The target was a YmaF family protein from Desulfosporosinus, possibly one domain of it: MRTGLTHVHSFSFVTSVNDQHSHTIAGQTSLGAAYGVSHVHCYKGTTSWNSGHVHYYSNITGPAIYLADGSHVHCHRGTTAMENNHSHSYCGTDYPSC

The starting antibody Fv, numbered sequentially along each chain, was: VH: EVQLLESGGGLVQPGGSLRLSCAVSGITVSDYEMNWVRQAPGKGLEWIGIIYDPGTTSYATWAKGRFTISRDNSKNTVYLQMNSLRAEDTAVYYCARDGDDLFSMHTMELWGQGTLVTVSS VL: DIQMTQSPSSVSASVGDRVTITCQSSPSIRFNFLSWYQQKPGKAPKLLIYEASTLESGVPSRFSGSGSGTDFTLTISSLQPEDFATYYCGGYDTNTHKSTFGGGTKVEIK

Modelled complex:
């Protein structure tokens, strides 16, 4: 049985520069899934269009990082799928949720 | 009801080319990630490649350069173009749709019946 | 491409037996990108388990999955006549965005 929270996180951050350009990764995560004493979220999507192409991405976040107000964020880290013989790394934080 | 139906298999000589079709009904193919998988007689499953929602593709290293996946949204169909065919390419070829749920993504939730390709003189 | 090493390659078992099949990835994969498939002769594979341990709809509760990182296990707690089939693990690599299958395990009647 999937154990998840009833919330999602919105995210928006920029990939690394590779092949002299970058892309924006923006979207919404899945509902939460239990991960040890914390939880994670799945996400996927397509980057912004730049330099004539987009990149696919999909992954799970890191565990919850709680803020002073009791809301929390997650880290998104990974590598996009290859397109035009290159890919981009990314490392960003989503927007808080409860 | 969602169905995947592969076609275009048959006998082909070594060095030849063949295009397989995966006709999709019950869903809009461009909303899903679609895989091609093959199985040589008496052997295991071998992943060939995938076409993602936005139309980008990834391939197994052995398939890249010889095999090309494409999609025609107007015909709701995914294709596998196979070039420079060899005897070891003899197999049943399946298309398979990934799950649409973020919890089931990258799992091959629905499979076609397969189409047989025989590469022989 | 990641390697998925599945063992055993075959197992001979009787109805009611507990059957355990393992799948080892190199390098590690995230648990939510590991799946298990059942294939009967002359048929397409059928998804049994996704996210390493979540049963697909309609799959009997005698099937269970576990594991994370590099080591994953499919267990059939009490083998039934309809369970004689070949089983495959499948994995997706979030770094390269490619899938790979294990070599398969044939479960045969003893």
């Amino acid at each position: 049985m999937r154990t998840g929270l009833t919330h999602v996180h919105s995210f928006s951050f920029v990939t690394s520069v590779n092949d002299q350009h970058s892309h924006t990764i923006a979207g919404q995560t899945s509902l939460g899934a239990a991960y040890g004493v914390s939880h994670v979220h799945c996400y996927k999507g397509t980057t912004s269009w730049n330099s004539g192409h987009v990149h696919y991405y999909s992954n799970i976040t890191g565990p919850a990082i709680y803020l002073a107000d009791g809301s929390h964020v997650h880290c998104h880290r990974g590598t996009t799928a290859m397109e035009n013989n290159h890919s981009h790394s990314y490392c960003g934080t989503d927007y808080p949720s409860c | 009801e969602v169905q995947l139906l592969e076609s275009g298999g048959g006998l082909v000589q070594p060095g030849g080319s063949l295009r397989l079709s995966c006709a999709v009904s019950g869903i809009t193919v461009s909303d899903y990630e679609m895989n091609w998988v093959r199985q040589a007689p008496g052997k295991g499953l071998e992943w060939i490649g995938i076409i993602y929602d936005p139309g980008t593709t990834s391939y197994a290293t052995w398939a890249k350069g010889r095999f090309t996946i494409s999609r025609d949204n107007s015909k709701n169909t995914v294709y596998l173009q196979m070039n420079s065919l060899r005897a070891e390419d003899t197999a049943v070829y399946y298309c398979a749709r990934d799950g649409d749920d973020l919890f089931s993504m990258h799992t091959m939730e629905l499979w076609g019946q397969g189409t047989l390709v025989t590469v022989s003189s | 491409d990641i390697q998925m090493t599945q063992s055993p390659s075959s197992v001979s078992a009787s109805v009611g037996d507990r059957v355990t099949i393992t799948c080892q990835s190199s390098p590690s994969i995230r648990f939510n990108f590991l799946s298990w498939y059942q294939q009967k002769p002359g048929k397409a594979p059928k998804l049994l388990i996704y996210e390493a341990s979540t049963l697909e709809s309609g799959v009997p509760s005698r099937f269970s999955g576990s594991g994370s990182g590099t080591d994953f296990t499919l267990t059939i707690s009490s083998l039934q006549p309809e369970d004689f089939a070949t089983y495959y693990c499948g994995g997706y690599d979030t770094n390269t965005h490619k899938s790979t299958f294990g070599g398969g395990t044939k479960v045969e009647i003893k």

All structures and shifts in binding described here were computed; none was measured.

The first variant combined VH E33R in CDR-H1 with VL Y50I in the framework, and its predicted association with the target seemed to deteriorate. Neither it nor the starting design settled into a reliable pose, so no contact could explain the decline.

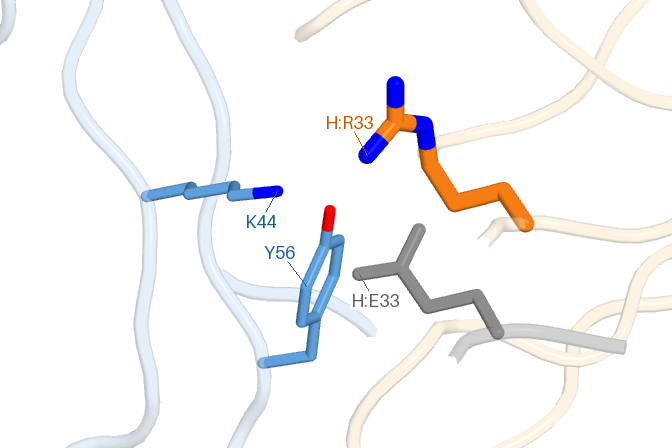
VH E33R near target K44 and Y56, with the old side chain gray, the new one orange and target residues blue. Here and below, any dashes link polar atoms that lie close in one sampled model; a bond that most other predictions lack is treated as absent in the text.

For VH F103D in CDR-H3, together with VL R30I in CDR-L1 and VL Y50Q, predicted binding stayed about level with the parent, still the starting design. Placement on the target remained uncertain, so this said little about any of these positions.

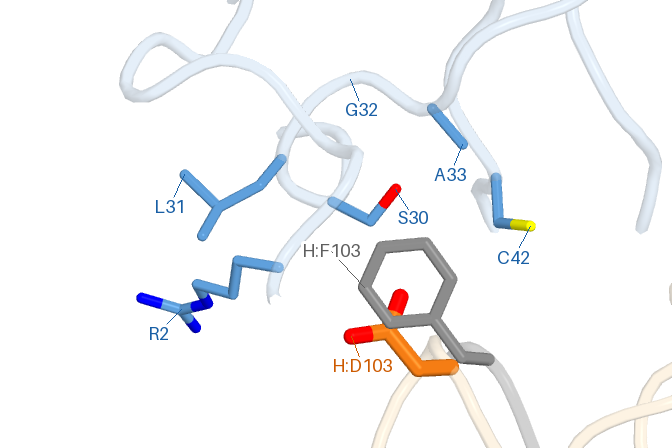
VH F103D with target R2, S30, L31, G32, A33 and C42.

The computed outcome of VL N95E in CDR-L3 was improved engagement of the target. The Fv now had a defined pose, with VL E95 hydrogen bonded to target T79. Glutamate reaches further than asparagine and is a strong acceptor, which may have helped locate the loop. This variant became the parent.

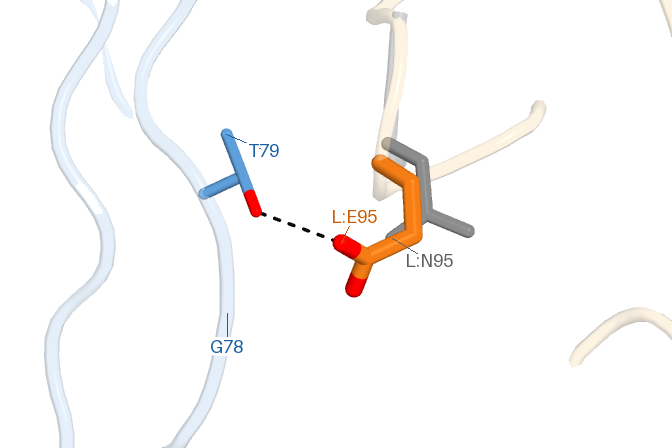
VL N95E with target G78 and T79.

Modelled binding strength for the variant with VL R30K and VL H97Y seemed higher than for the parent. In CDR-L3, VL H97 had lain against target T80 and A81 and hydrogen bonded to the backbone of T79 and A81. The larger tyrosine covered target Y56, Y57 and T79 to A81, bonding to the backbone of S58 and T79. VL K30 stayed against target I60, but traded the arginine's bonds to the I60 and T61 backbone for one to N59. VH T56 also gained a hydrogen bond to target E83. The tyrosine's wider footprint was a plausible cause, though neither change was tested alone. Both were kept.

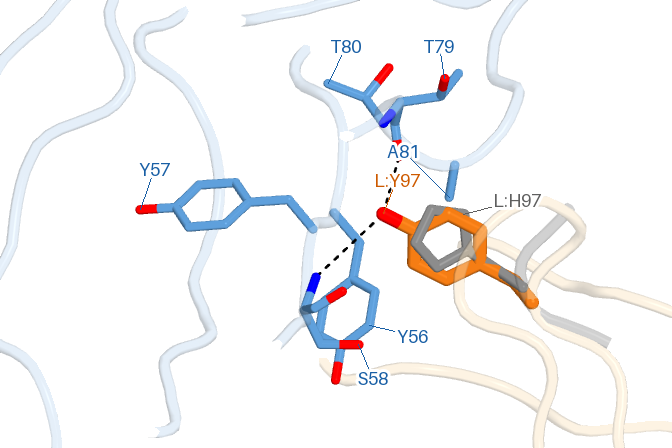
VL H97Y with target Y56, Y57, S58, T79, T80 and A81.

Pairing VH T56Y in CDR-H2 with VL F33V in CDR-L1 brought a steep decline in predicted affinity. In the parent, VH T56 had bonded to target E83 and VL F33 had rested on target N59 and I60; the variant had no dependable pose. Tyrosine may have been too bulky, or valine too short, and the pair could not be separated.

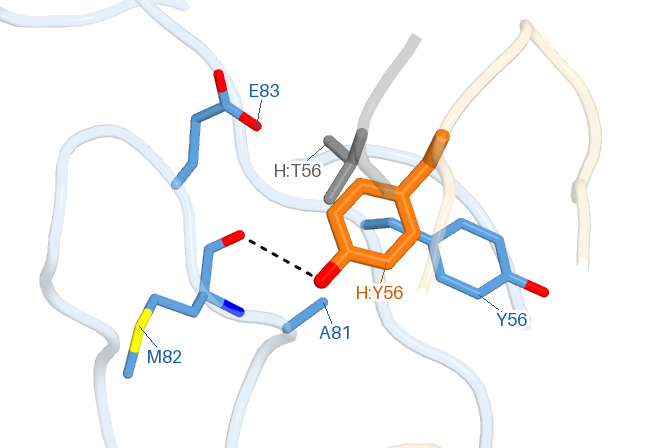
VH T56Y with target Y56, A81, M82 and E83.

VL F33L alone likely favored complex formation, according to the prediction. The leucine only grazed target I60, where phenylalanine had covered N59 and I60, and the pose shifted. VH T56 left target E83 for Y56, while VH L102 in CDR-H3 moved from target S30 and Y43 to V40 and H41. A somewhat smaller hydrophobic side chain may have let the whole Fv seat better. The change was carried forward.

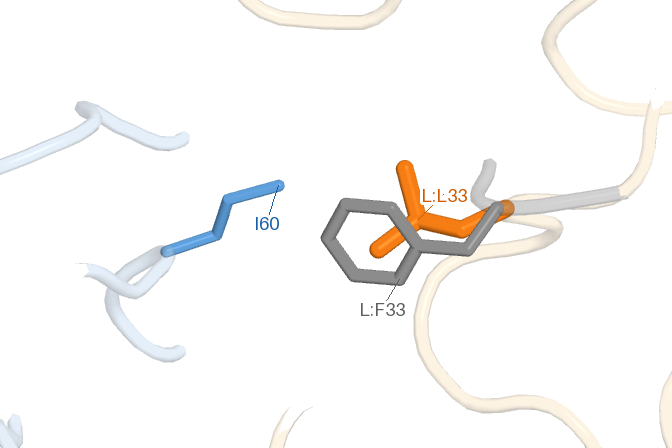
VL F33L with target I60, the old binder laid onto the new pose.

With VL N32R in CDR-L1, predicted association seemed to hold. Asparagine and arginine both merely brushed target Y35, so the added charge found no evident partner. Neighboring VL F31 lost its packing on Y35 at no apparent cost. The parent was retained.

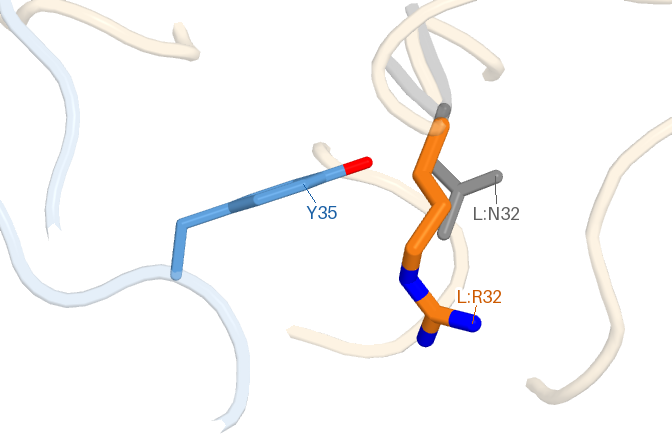
VL N32R with target Y35.

For VL F31L with VL Y50Q, computed binding fell far below the parent. In CDR-L1, VL F31 had spanned target Y35, I60 and T61, and leucine no longer reached T61. VL Q50 lost the tyrosine's faint contact with target M1. Further off, VH P54 came away from target Y56, and VH L102 from V40 and I60. New contacts from VH T56, M105 and H106 to target E83, K44 and S58, respectively, evidently did not compensate. The pattern suggested poorer hydrophobic seating, which either change could have caused.

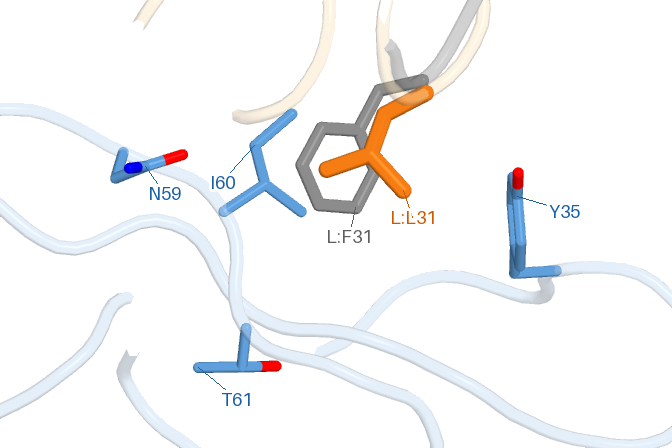
VL F31L with target Y35, N59, I60 and T61.

VH E33D made essentially no difference to predicted engagement. The glutamate had formed a salt bridge with target K44 and a hydrogen bond with Y56, whereas the shorter aspartate made no lasting contact. Those polar interactions apparently contributed little overall, perhaps because they barely repaid the cost of displacing water. The parent stayed as it was.

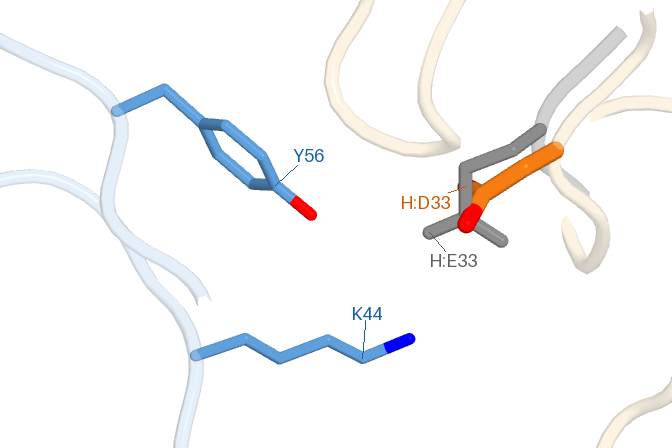
VH E33D with target K44 and Y56.

For the variant with VH S58N, VH H106L and VL F31Y, modelled binding strength seemed much lower, and no reliable pose emerged. In the parent, VH S58 in CDR-H2 had no persistent contact and VH H106 in CDR-H3 just reached target S58. VL F31 had been the most engaged, against target Y35, I60 and T61. An added hydroxyl might have fitted badly there, but the other changes could not be excluded.

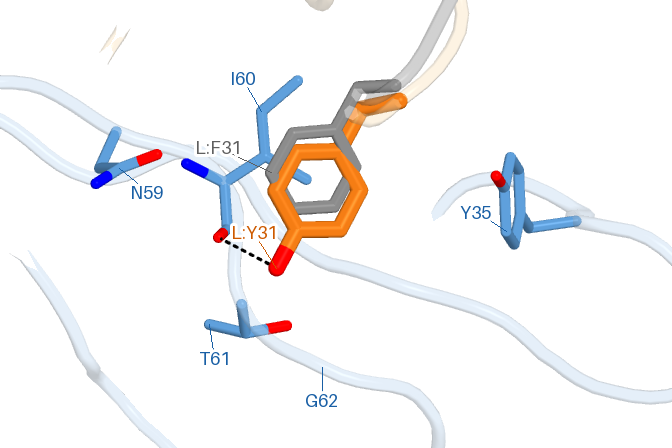
VL F31Y with target Y35, N59, I60, T61 and G62.

Predicted affinity with VL Y50M and VL Y97F dropped sharply, and the pose became uncertain. VL Y50 had only skimmed target M1, while VL Y97 had bridged target Y56 to S58 and T79 to A81, bonding to their backbone. Phenylalanine keeps the ring but lacks the hydroxyl, so lost hydrogen bonding was a reasonable suspect. The framework change may also have mattered.

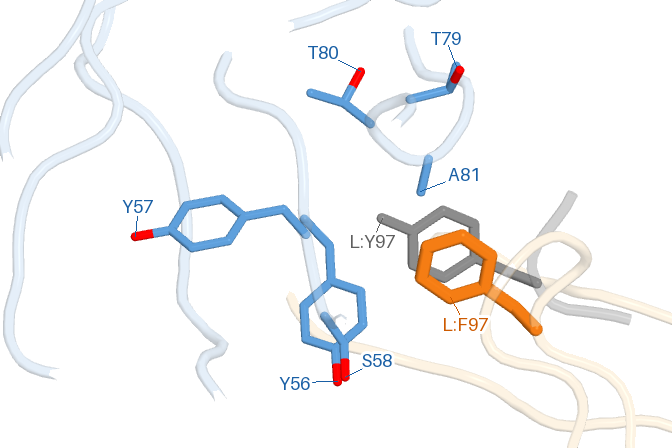
VL Y97F with target Y56, Y57, S58, T79, T80 and A81.

Together, VH E33D, VH H106F and VL T54Q were predicted to favor complex formation. VH F106 packed against target I60, where histidine had only brushed S58. VH D33 again gave up the salt bridge to target K44 and just grazed Y56, and VL position 54 in CDR-L2 had no stable contact before or after. VL T94 gained packing on target N59, while VL F31 left Y35. Since VH E33D alone had been neutral, the nonpolar ring on I60 was the likeliest explanation, though it was not isolated. All three entered the parent.

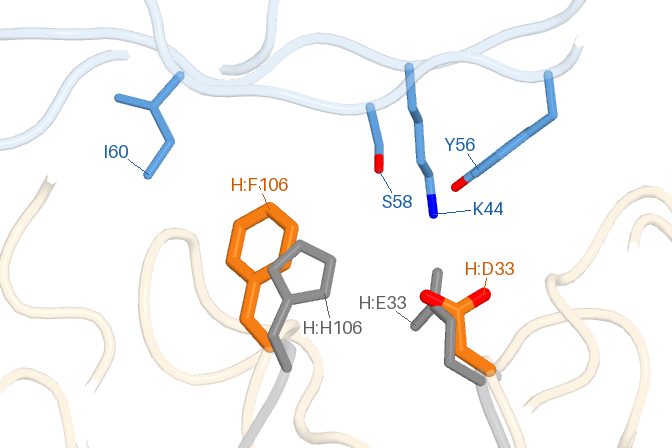
VH H106F and VH E33D with target K44, Y56, S58 and I60.

With VH D98N in CDR-H3 and VL E95D, computed association seemed to improve. VH position 98 made no sustained target contact in either form. VL D95 lost the glutamate's hydrogen bond to target T79 and only skirted G78 and T79, while VH F106 extended its packing to target N59. The contacts did not clearly account for the gain, although removing a charge may have subtly adjusted CDR-H3. Both changes were kept.

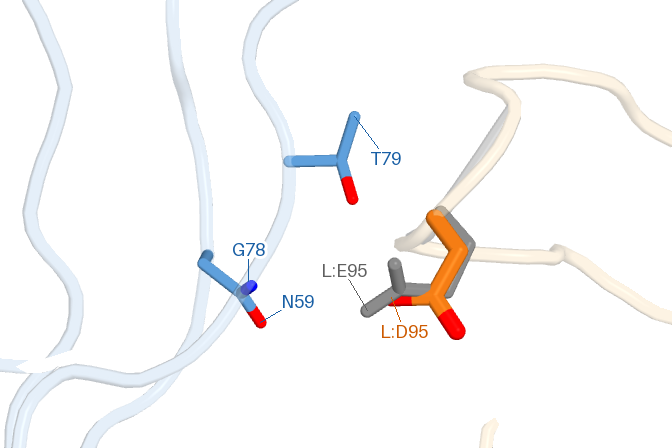
VL E95D with target N59, G78 and T79.

For VH D33M with VH D101L in CDR-H3, predicted binding deteriorated greatly and the pose was no longer defined. VH D33 had hardly reached target Y56 and VH D101 had no steady partner, so direct contacts did not explain the loss. These acids may have supported loop shape or charge balance in ways hydrophobic residues could not.

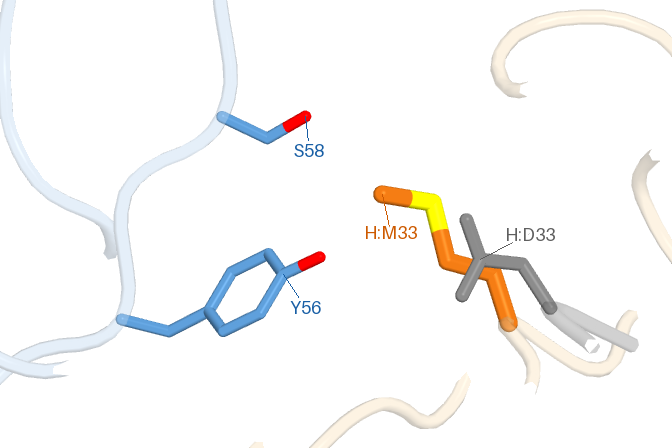
VH D33M with target Y56 and S58.

The modelled outcome of VL T94Y in CDR-L3 was a large loss of engagement. The threonine had packed against target N59, and with tyrosine no convincing pose was found. The site probably had room for a compact side chain but not for an aromatic ring.

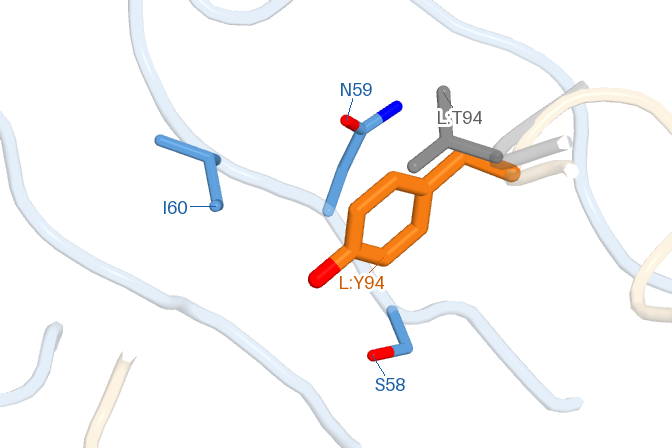
VL T94Y with target S58, N59 and I60.

Predicted binding strength for the VH F106K variant seemed far lower than for the parent. The phenylalanine had covered target N59 and I60, and the lysine variant lacked a trustworthy pose. A flexible, charged side chain presumably suited this spot poorly, consistent with the earlier gain when phenylalanine replaced histidine.

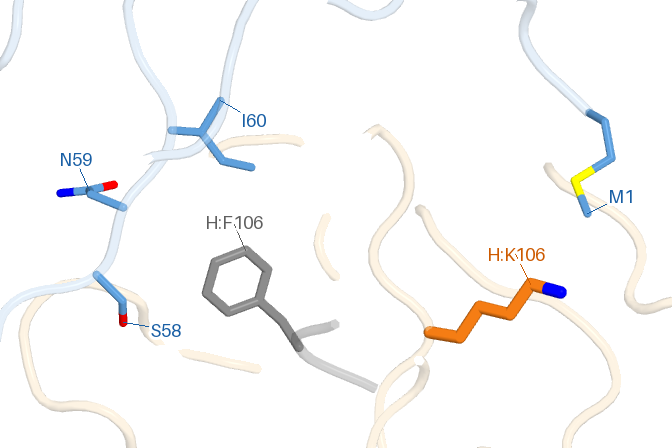
VH F106K with target M1, S58, N59 and I60, the variant laid onto the parent's pose.

The best design carried VH E33D, D98N and H106F, with VL R30K, F33L, T54Q, N95D and H97Y. It had a well-defined modelled interface and was predicted to bind far better than the start.

Its sequence was: VH: EVQLLESGGGLVQPGGSLRLSCAVSGITVSDYDMNWVRQAPGKGLEWIGIIYDPGTTSYATWAKGRFTISRDNSKNTVYLQMNSLRAEDTAVYYCARNGDDLFSMFTMELWGQGTLVTVSS VL: DIQMTQSPSSVSASVGDRVTITCQSSPSIKFNLLSWYQQKPGKAPKLLIYEASQLESGVPSRFSGSGSGTDFTLTISSLQPEDFATYYCGGYDTDTYKSTFGGGTKVEIK

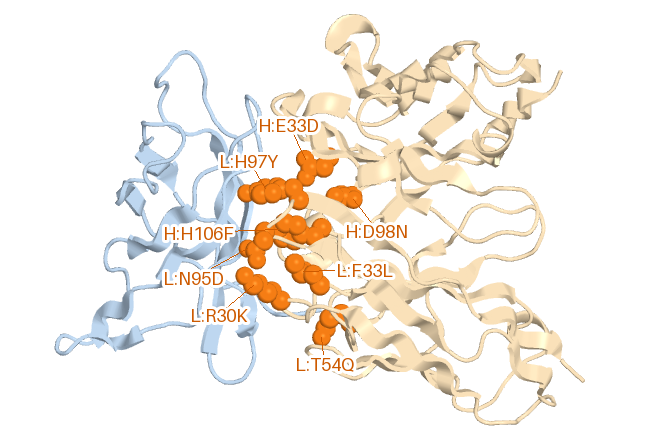
The final complex, with the target pale blue, the binder pale orange and side chains differing from the start as orange spheres.

Overall, the predictions favored hydrophobic cover of the target strand from Y56 to I60. Target I60 was the hub, surrounded by VH L102, F103 and F106 and by VL F31 and L33, where leucine outdid phenylalanine. VH L102, F103 and M105 also covered the strand at target V40 to C42. Target Y56 was met by VH Y52, P54 and T56 and by VL Y97, whose ring and hydrogen bonding suited the site between target S58 and T79. Salt bridges joined VH D53 to target K44 and VL E51 to target R2, though neither was tested; the one from VH E33 appeared dispensable.

The predictions argued against bulk at VL 94 and a positive charge at VH 106. Less certainly, because the changes came in groups, they also disfavored replacing VL F31, removing the hydroxyl of VL Y97, and putting hydrophobic residues in place of VH D33 and D101.